# Side-chain changes in a nanobody directed at the OCT domain of Obg

The starting design is a 120-residue nanobody modelled against the OCT domain of the GTPase Obg from Leifsonia xyli subsp. xyli. Its CDR3 loop runs along a target strand and reaches the neighbouring helices, while CDR2 lies over nearby strands and loops. All structures and binding effects described here are computed, and none was measured experimentally.

Target sequence: PKTVDDSGFVVKVEGGSEGPVYRVLGAKPERWVAQTDFQNDEAIGYLAARLAKLGVEDQLVRVGAVAGSTVVIGRENGVVFDWEP

Starting nanobody sequence: QVQLQESGGGLVQPGGSLRLSCAASGFNISDHAVSWVRQAPGEGREWVSSIRSDGDRTFYAKSVKGRFTIARDNVKNTLYLLMDSLKSDDTAVYYCAKATYTFGVIYYSWGQGTQVTVSS

Modelled complex:
Amino acid sequence: PKTVDDSGFVVKVEGGSEGPVYRVLGAKPERWVAQTDFQNDEAIGYLAARLAKLGVEDQLVRVGAVAGSTVVIGRENGVVFDWEP
Amino acid sequence: QVQLQESGGGLVQPGGSLRLSCAASGFNISDHAVSWVRQAPGEGREWVSSIRSDGDRTFYAKSVKGRFTIARDNVKNTLYLLMDSLKSDDTAVYYCAKATYTFGVIYYSWGQGTQVTVSS
Repeated sequence: PKTVDDSGFVVKVEGGSEGPVYRVLGAKPERWVAQTDFQNDEAIGYLAARLAKLGVEDQLVRVGAVAGSTVVIGRENGVVFDWEP
Repeated sequence: QVQLQESGGGLVQPGGSLRLSCAASGFNISDHAVSWVRQAPGEGREWVSSIRSDGDRTFYAKSVKGRFTIARDNVKNTLYLLMDSLKSDDTAVYYCAKATYTFGVIYYSWGQGTQVTVSS
């Protein structure tokens, strides 16, 4: 599979009072989340598989996300998750 | 042991307002991102809004931004969704949820839901 650099996404680390927020930005992950939008369990599994294949999880580890970290996929309307590797 | 109980749904006319509540037990909402999602008949689950543990970051789907407000009360361990300017498209069962992202898996924990029906 393509490397993170070739994928067209980045993880930005943003400050917050409860620790950093890890924001995933890129045309693909943003579109995938918007299209899935919790339609069903199979769609959620597909989203997770696509994010894994793109390398989002590996990059989260690389930039310092740990258990309990907040991950946002998208811009001001992004979808929010607790990261629990 | 983790439990989420939604309440406050009902039948309202278009343009009306409702306040939904979600009582959490088995975890502290102050320590986690928590969300509202909804499911209309025959549709998939749609993310509506989230609030982060620090309380200063709130997130809304475009379809509800400007009409819905997410809030929480850490003392009561309760999440709220204040809904204004309701439309028929908002008819759905509303769930509060805790969303988890890990390697190859996204998982939601949610309650039994509360029905919101917007009908003239």

Numbering is sequential along each chain and follows no antibody scheme. In CDR3, Ala99 and Tyr101 pair their backbone with the target segment from Asp82 to Glu84, and binder Tyr101, Phe103, Ile106 and Tyr108 rest on largely nonpolar surfaces. From CDR1, His32 and Ala33 hydrogen-bond to target Asp82. In CDR2, Arg52 meets target Gly19, Val21 and Thr70, while Ser50 and Phe59 cover target Val80.

## Round 1. Positions 32 and 102

Applied to the starting design, changing histidine 32 to lysine and threonine 102 to glutamate is predicted to strongly disfavor binding. Binder His32 originally hydrogen-bonds to target Asp82, and binder Thr102 to the backbone of target Glu84. The variant cannot be placed reliably. A new carboxylate beside this acidic segment may be repelled, but either change could be responsible.

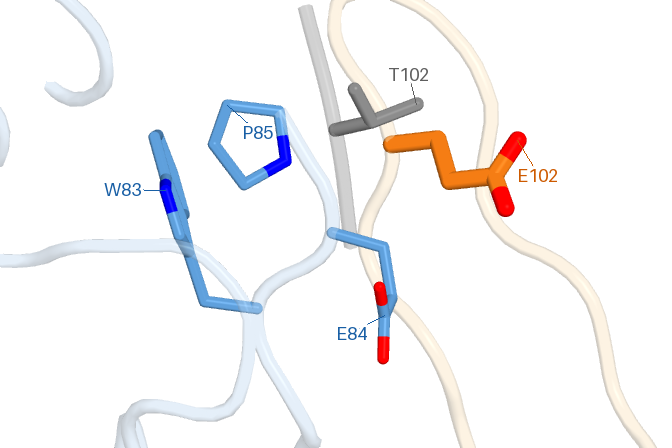
Threonine 102 to glutamate, with the old side chain in gray, the new one in orange, and target Trp83, Glu84 and Pro85 in blue. Dashes in these pictures mark polar contacts in a single prediction; the text counts only contacts that most of the models share.

## Round 2. Positions 103 and 108

Changing phenylalanine 103 to asparagine and tyrosine 108 to lysine seems to hurt predicted binding. In the starting CDR3, Phe103 lies against target Glu57, Val61, Trp83 and Pro85, and Tyr108 against target Phe38 and Ile44. No dependable arrangement emerges for the variant. Replacing both rings with polar groups probably sacrifices packing, although their separate effects are unresolved.

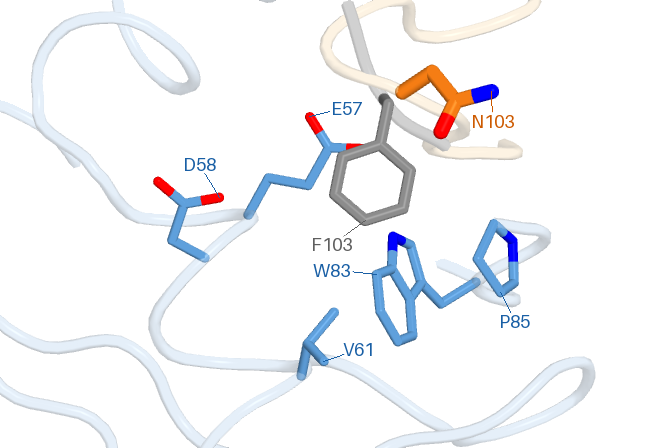
Phenylalanine 103 to asparagine, beside target Glu57, Val61, Trp83 and Pro85.

## Round 3. Positions 53 and 101

Once serine 53 is changed to proline and tyrosine 101 to lysine, the nanobody is predicted to bind far more weakly. Ser53 in CDR2 only grazes target Glu18, whereas Tyr101 in CDR3 sits among target Leu51, Val56, Glu57, Leu60, Val71, Phe81 and Trp83. The new contacts are uncertain. Burying a charge in this mostly hydrophobic pocket is plausibly costly, and proline may also strain CDR2.

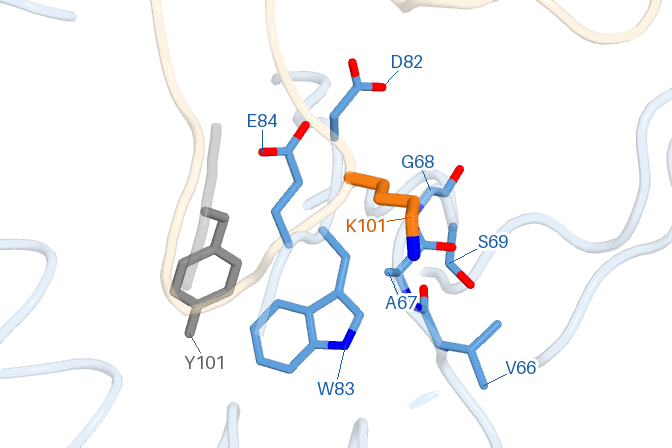
Tyrosine 101 to lysine, overlaid on the earlier design's pose, with target Val66, Ser69, Asp82 and Trp83.

## Round 4. Position 106

Changing isoleucine 106 to glutamate in the best design so far, still the starting sequence, strongly disfavors computed binding. This CDR3 isoleucine fits against Ile44, Leu47 and Ala48 on a target helix, and against target Phe81. The variant has no trustworthy placement. Glutamate would probably have to shed water on this nonpolar patch without gaining a partner for its charge.

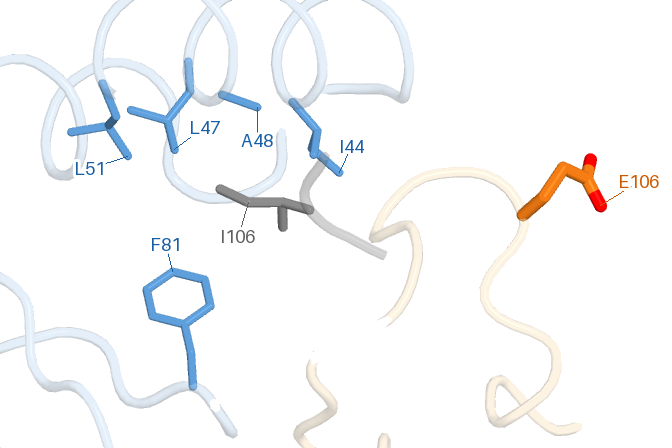
Isoleucine 106 to glutamate, overlaid on the earlier design's pose, with target Ile44, Leu47, Ala48 and Phe81.

## Round 5. Position 106

Changing isoleucine 106 to valine appears to hurt predicted binding severely. Valine remains branched and hydrophobic but is one carbon smaller, and the model no longer settles on a clear complex. The patch around target Leu47 and Phe81 therefore seems to need the reach of isoleucine as well as its nonpolar character.

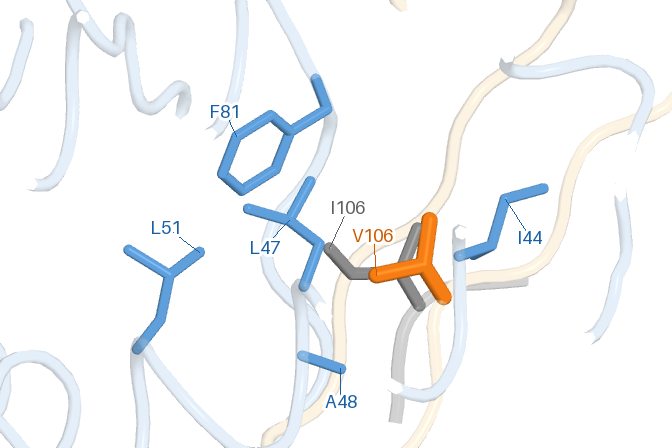
Isoleucine 106 to valine, beside target Ile44, Leu47, Ala48 and Phe81.

## Round 6. Position 57

Once arginine 57 is changed to glycine, the nanobody becomes a tighter binder in the prediction. This CDR2 arginine forms a salt bridge with target Glu14 but also lies near the positive charge of target Arg23. Glycine has neither interaction and only brushes target Glu18. Elsewhere, binder Arg52 gains a hydrogen bond to the backbone of target Pro20, and framework Arg45 gains packing against target Gln39.

Relief of charge repulsion, or extra freedom for the loop, may outweigh the lost salt bridge. The change is carried forward.

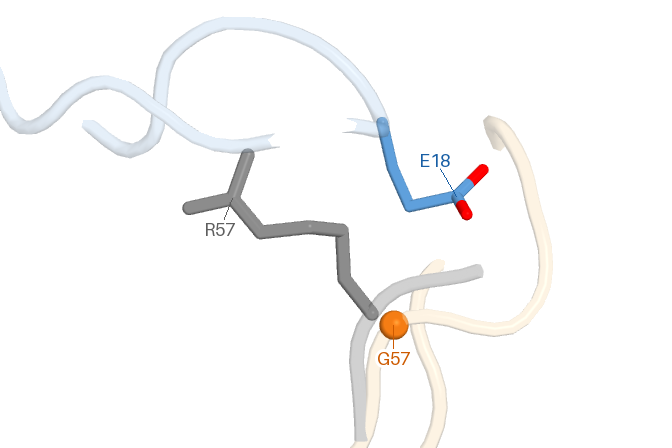
Arginine 57 to glycine near target Glu18, with the old binder overlaid on the new pose.

## Round 7. Positions 52 and 103

Applied to the best design so far, changing arginine 52 to serine and phenylalanine 103 to arginine is expected to disfavor binding heavily. Binder Arg52 hydrogen-bonds to the backbone of target Glu18, Gly19 and Pro20 and lies against target Val21 and Thr70. The short serine keeps only a marginal contact with Thr70.

Binder Arg103 retains packing with target Glu57 and Pro85, loses Val61 and Trp83, and forms salt bridges with Glu57 and Asp58. Losing the hold on the target loop is a plausible cause of the decline, though the paired changes prevent a firm assignment.

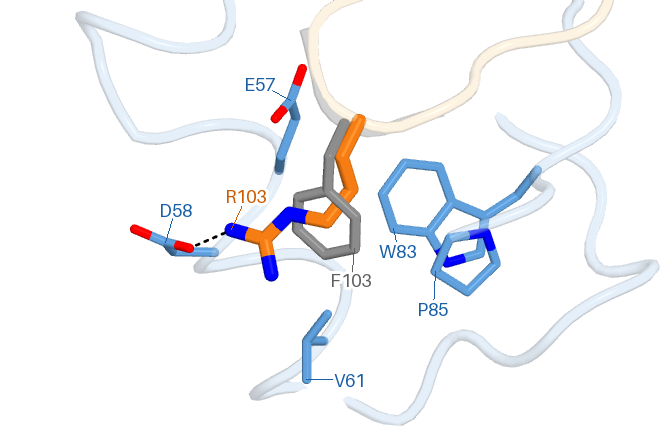
Phenylalanine 103 to arginine, beside target Glu57, Asp58, Trp83 and Pro85.

## Round 8. Position 103

Changing phenylalanine 103 to histidine seems to do substantial harm to computed binding. Histidine keeps the contact with target Pro85 but loses Glu57, Val61 and Trp83. Binder Tyr101 also loses target Val56 and binder Trp110 loses target Gln39, while binder Thr102 gains packing with target Glu84. The smaller, more polar ring apparently gives up surface coverage with little in return.

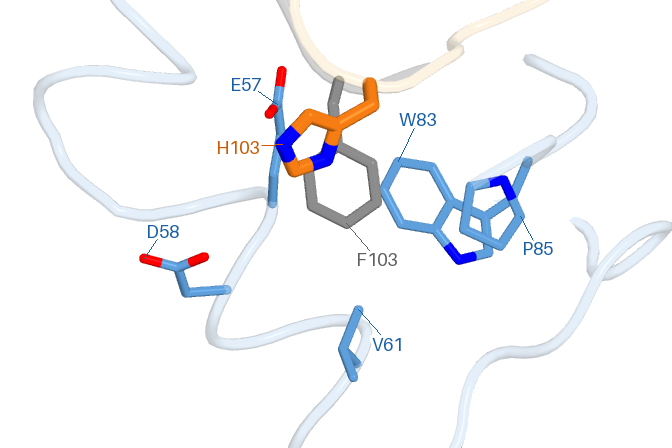
Phenylalanine 103 to histidine, beside target Glu57, Val61, Trp83 and Pro85.

## Round 9. Positions 101 and 108

With tyrosine 101 changed to valine and tyrosine 108 to leucine, the nanobody becomes a much weaker predicted binder. The first tyrosine occupies the pocket around target Leu51, Leu60 and Trp83, and the second touches target Phe38. The variant's position is unresolved. Both replacements are hydrophobic, which suggests that ring size or shape matters at one or both sites.

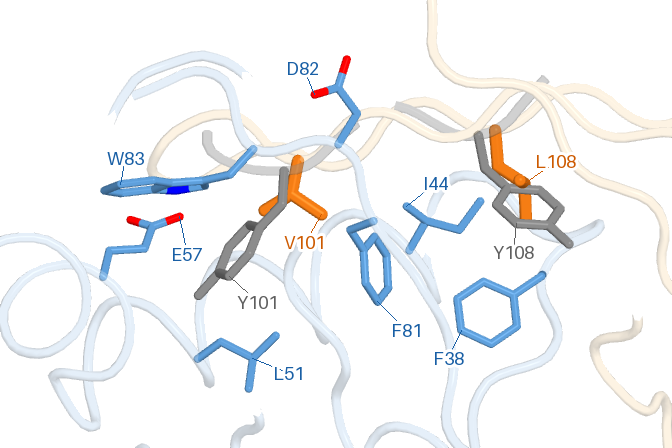
Tyrosine 101 to valine and tyrosine 108 to leucine, with target Phe38, Ile44, Leu51, Phe81 and Trp83.

## Round 10. Position 101

Changing tyrosine 101 to arginine in the best design so far strongly disfavors modelled binding. The tyrosine's pocket contacts give way to a complex too uncertain to interpret. Arginine is long, but its charged tip probably suits target Leu51, Val56, Leu60 and Phe81 poorly, even with target Glu57 nearby.

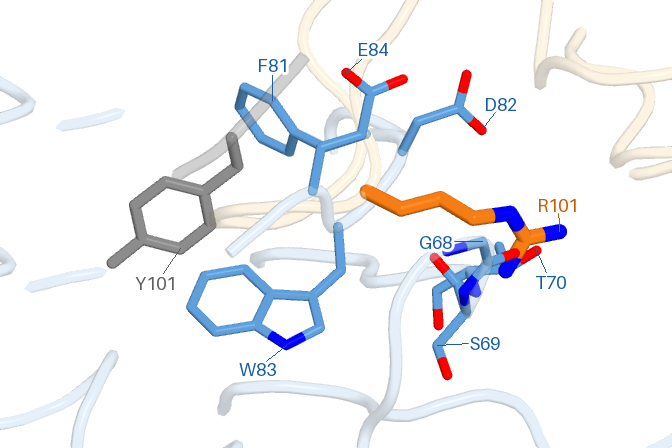
Tyrosine 101 to arginine, overlaid on the earlier design's pose, with target Thr70, Phe81, Asp82 and Trp83.

## Round 11. Position 101

Changing tyrosine 101 to glycine appears to hurt predicted binding greatly. Glycine could in principle keep the backbone hydrogen bonds to target Asp82 and Glu84, yet no reliable complex results. Removing the side chain presumably empties the pocket and may loosen the CDR3 backbone that makes those bonds.

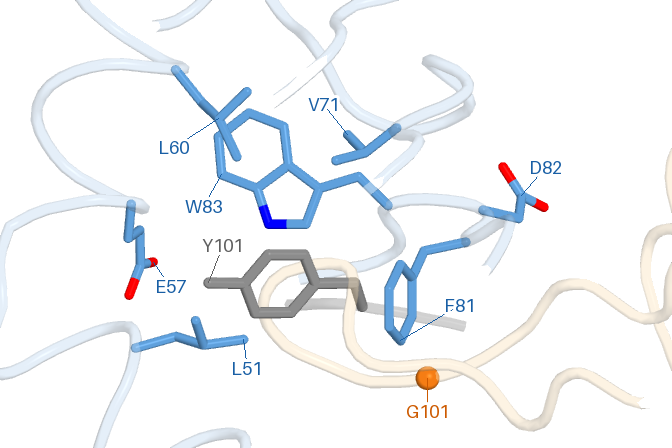
Tyrosine 101 to glycine, among target Leu51, Leu60, Phe81 and Trp83.

## Round 12. Position 50

Once serine 50 is changed to arginine, the nanobody is expected to bind more weakly. This CDR2 serine rests on target Val80. Arginine keeps that contact and adds packing and a hydrogen bond with target Thr70, plus a salt bridge with target Asp82. However, binder Arg52 loses its hydrogen bonds to target Gly19 and Pro20, and framework Trp47 loses contact with target Asn77. The bulky side chain seems to cost its neighbours more than it contributes.

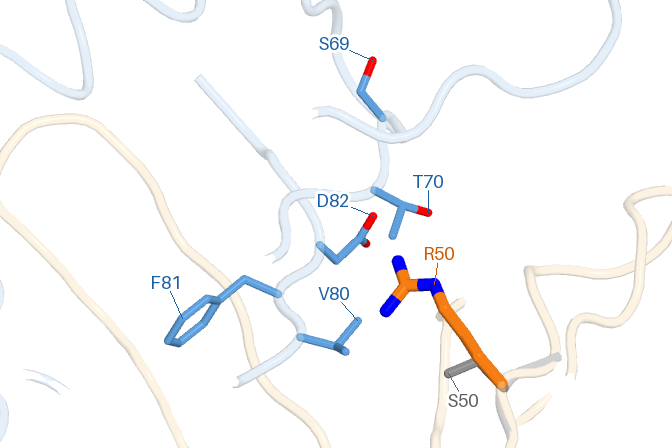
Serine 50 to arginine near target Thr70, Val80 and Asp82, with the old binder overlaid on the new pose.

## Round 13. Position 57

Applied to the best design so far, changing glycine 57 to histidine disfavors predicted binding. Both residues make only a glancing contact with target Glu18, so the contacts do not explain the result. Glycine's advantage over both histidine and arginine may reflect the backbone shapes it allows in CDR2.

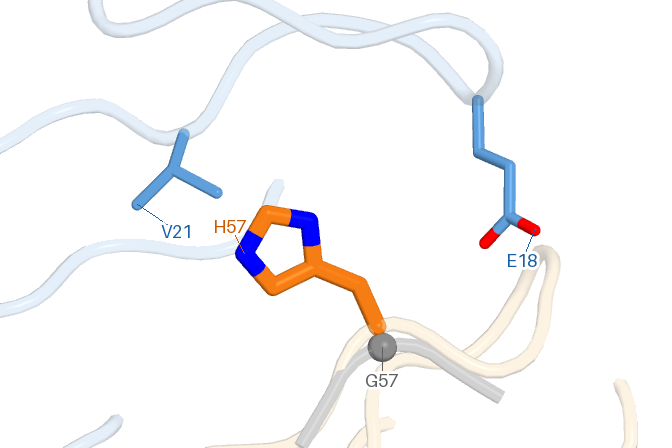
Glycine 57 to histidine, beside target Glu18 and Val21.

## Round 14. Positions 101 and 105

Changing tyrosine 101 to histidine and valine 105 to proline seems to hurt computed binding badly. Binder Tyr101 fills the hydrophobic pocket, while binder Val105 scarcely reaches target Ala48. The variant cannot be positioned with confidence. Histidine may be too small and polar for the pocket, proline may distort CDR3, or both may apply.

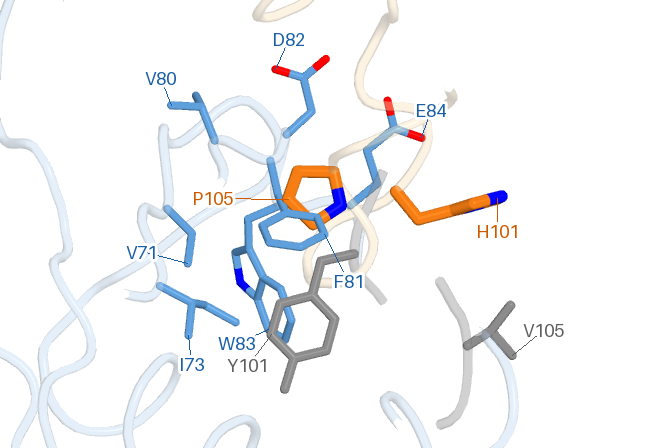
Tyrosine 101 to histidine and valine 105 to proline, overlaid on the earlier design's pose, with target Val71, Ile73, Phe81 and Trp83.

## Round 15. Positions 53 and 103

With serine 53 changed to glycine and phenylalanine 103 to arginine, the nanobody becomes a tighter predicted binder. Binder position 53 remains peripheral, exchanging a faint contact with target Gly68 for equally faint ones with Thr70 and Asp82. Binder Arg103 gives up target Val61 and Trp83, keeps Glu57 and Pro85, and forms a salt bridge with Asp58.

In CDR2, Asp54 gains a hydrogen bond to target Thr70, and Asp56 gains a backbone hydrogen bond to target Glu18, although their negative charges now lie close. Binder Trp110 loses target Gln39. Glycine may let CDR2 resettle while arginine complements the acidic helix, but neither change is tested alone. Both are carried forward. Since Arg103 is acceptable here, the loss of binder Arg52 becomes the likelier explanation for round 7.

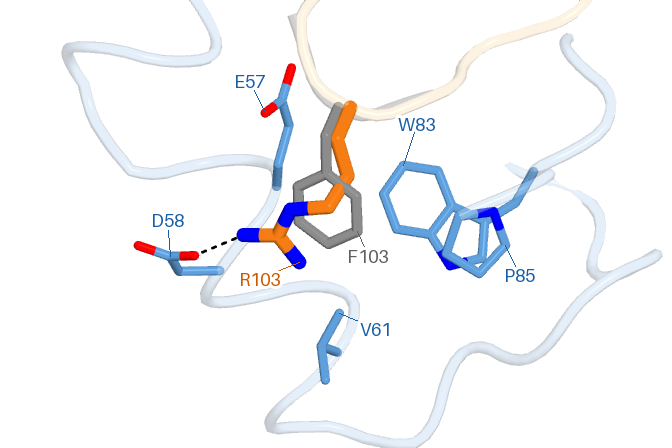
Phenylalanine 103 to arginine, with target Glu57, Asp58, Val61 and Pro85.

## Round 16. Position 59

Changing phenylalanine 59 to leucine in the best design so far is predicted to favor binding. The CDR2 phenylalanine lies across target Val21, Thr70, Val72 and Val80, whereas leucine makes no consistent target contact. Framework Arg45 and Trp47 gain hydrogen bonds to target Asn77 as framework Lys62 loses one. Packing is also lost between binder Arg45 and target Gln39, and between binder Tyr108 and target Phe81.

Leucine's own contacts cannot explain the gain, but the smaller side chain may let the framework sit better against the target's Asn77 loop. The change is carried forward.

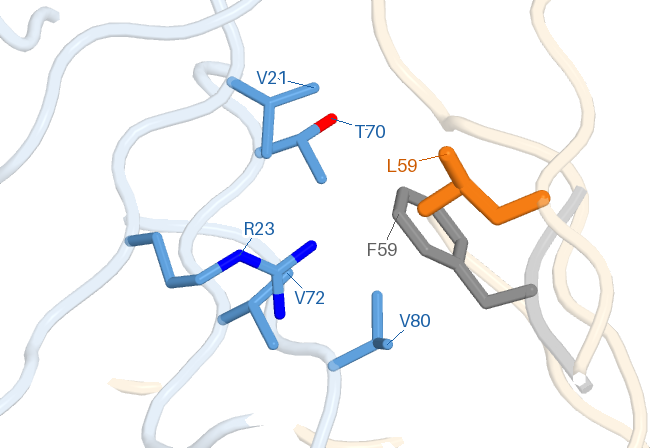
Phenylalanine 59 to leucine, beside target Val21, Thr70, Val72 and Val80.

## Round 17. Position 108

Changing tyrosine 108 to glutamine seems to hurt modelled binding. Both side chains touch target Phe38, but framework Arg45 and Trp47 lose their hydrogen bonds to target Asn77. New packing of binder Trp47, Leu59 and Arg103 against target Val79, Val80 and Glu57, respectively, does not appear to compensate. The rigid ring may help hold the nanobody's orientation, and tyrosine is retained.

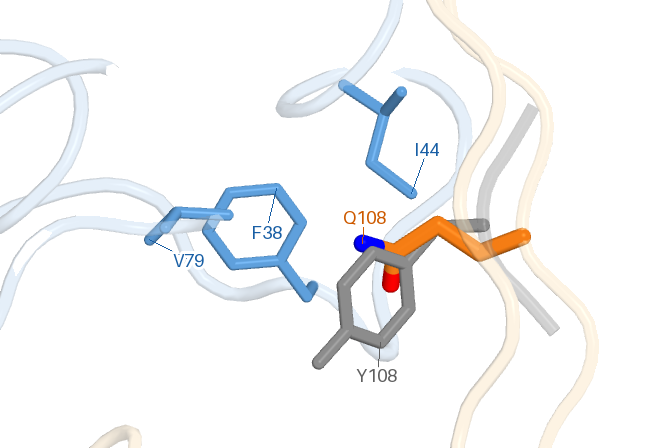
Tyrosine 108 to glutamine, beside target Phe38, Ile44 and Val79.

## The overall best design

The best design comes from round 16 and is predicted to bind far better than the start, with a confidently modelled interface. It combines serine 53 to glycine, arginine 57 to glycine, phenylalanine 59 to leucine and phenylalanine 103 to arginine.

Final nanobody sequence: QVQLQESGGGLVQPGGSLRLSCAASGFNISDHAVSWVRQAPGEGREWVSSIRGDGDGTLYAKSVKGRFTIARDNVKNTLYLLMDSLKSDDTAVYYCAKATYTRGVIYYSWGQGTQVTVSS

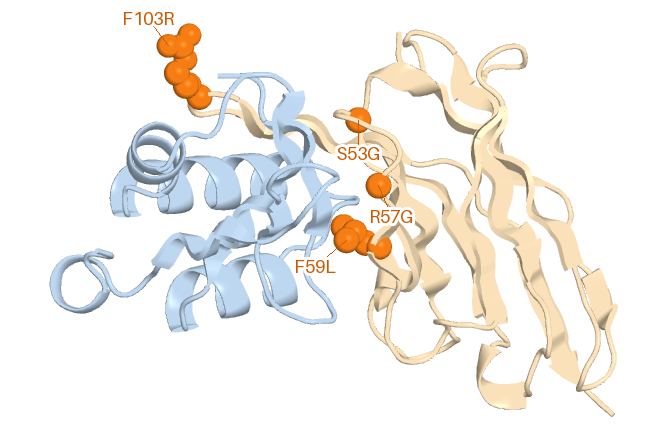
The whole final complex, with the target in pale blue, the binder in pale orange and the side chains that differ from the start as orange spheres.

## What this target wants from a binder

The predictions favor a CDR3 that pairs its backbone with target Asp82 and Glu84 and closely fills the adjacent hydrophobic surfaces. Binder position 101 is best served by tyrosine's large ring, among target Leu51, Leu60, Phe81 and Trp83. Position 106 favors the full bulk of isoleucine against the target helix, and position 108 favors tyrosine beside target Phe38. Position 103 accepts phenylalanine or, alongside Gly53, arginine. The arginine's salt bridge is uncertain, since the final model shows it touching only target Pro85.

In CDR2, the predictions favor Arg52 reaching the backbone of target Gly19 and Pro20, with less bulk around it: serine at 50, glycine at 57, leucine at 59 and, with less direct support, glycine at 53. This arrangement accompanies framework hydrogen bonds to target Asn77.

They disfavor charged or smaller side chains at binder positions 101 and 106, histidine at 103 and glutamine at 108. They also argue against bulky residues at 50 and 57, even when those residues offer a salt bridge.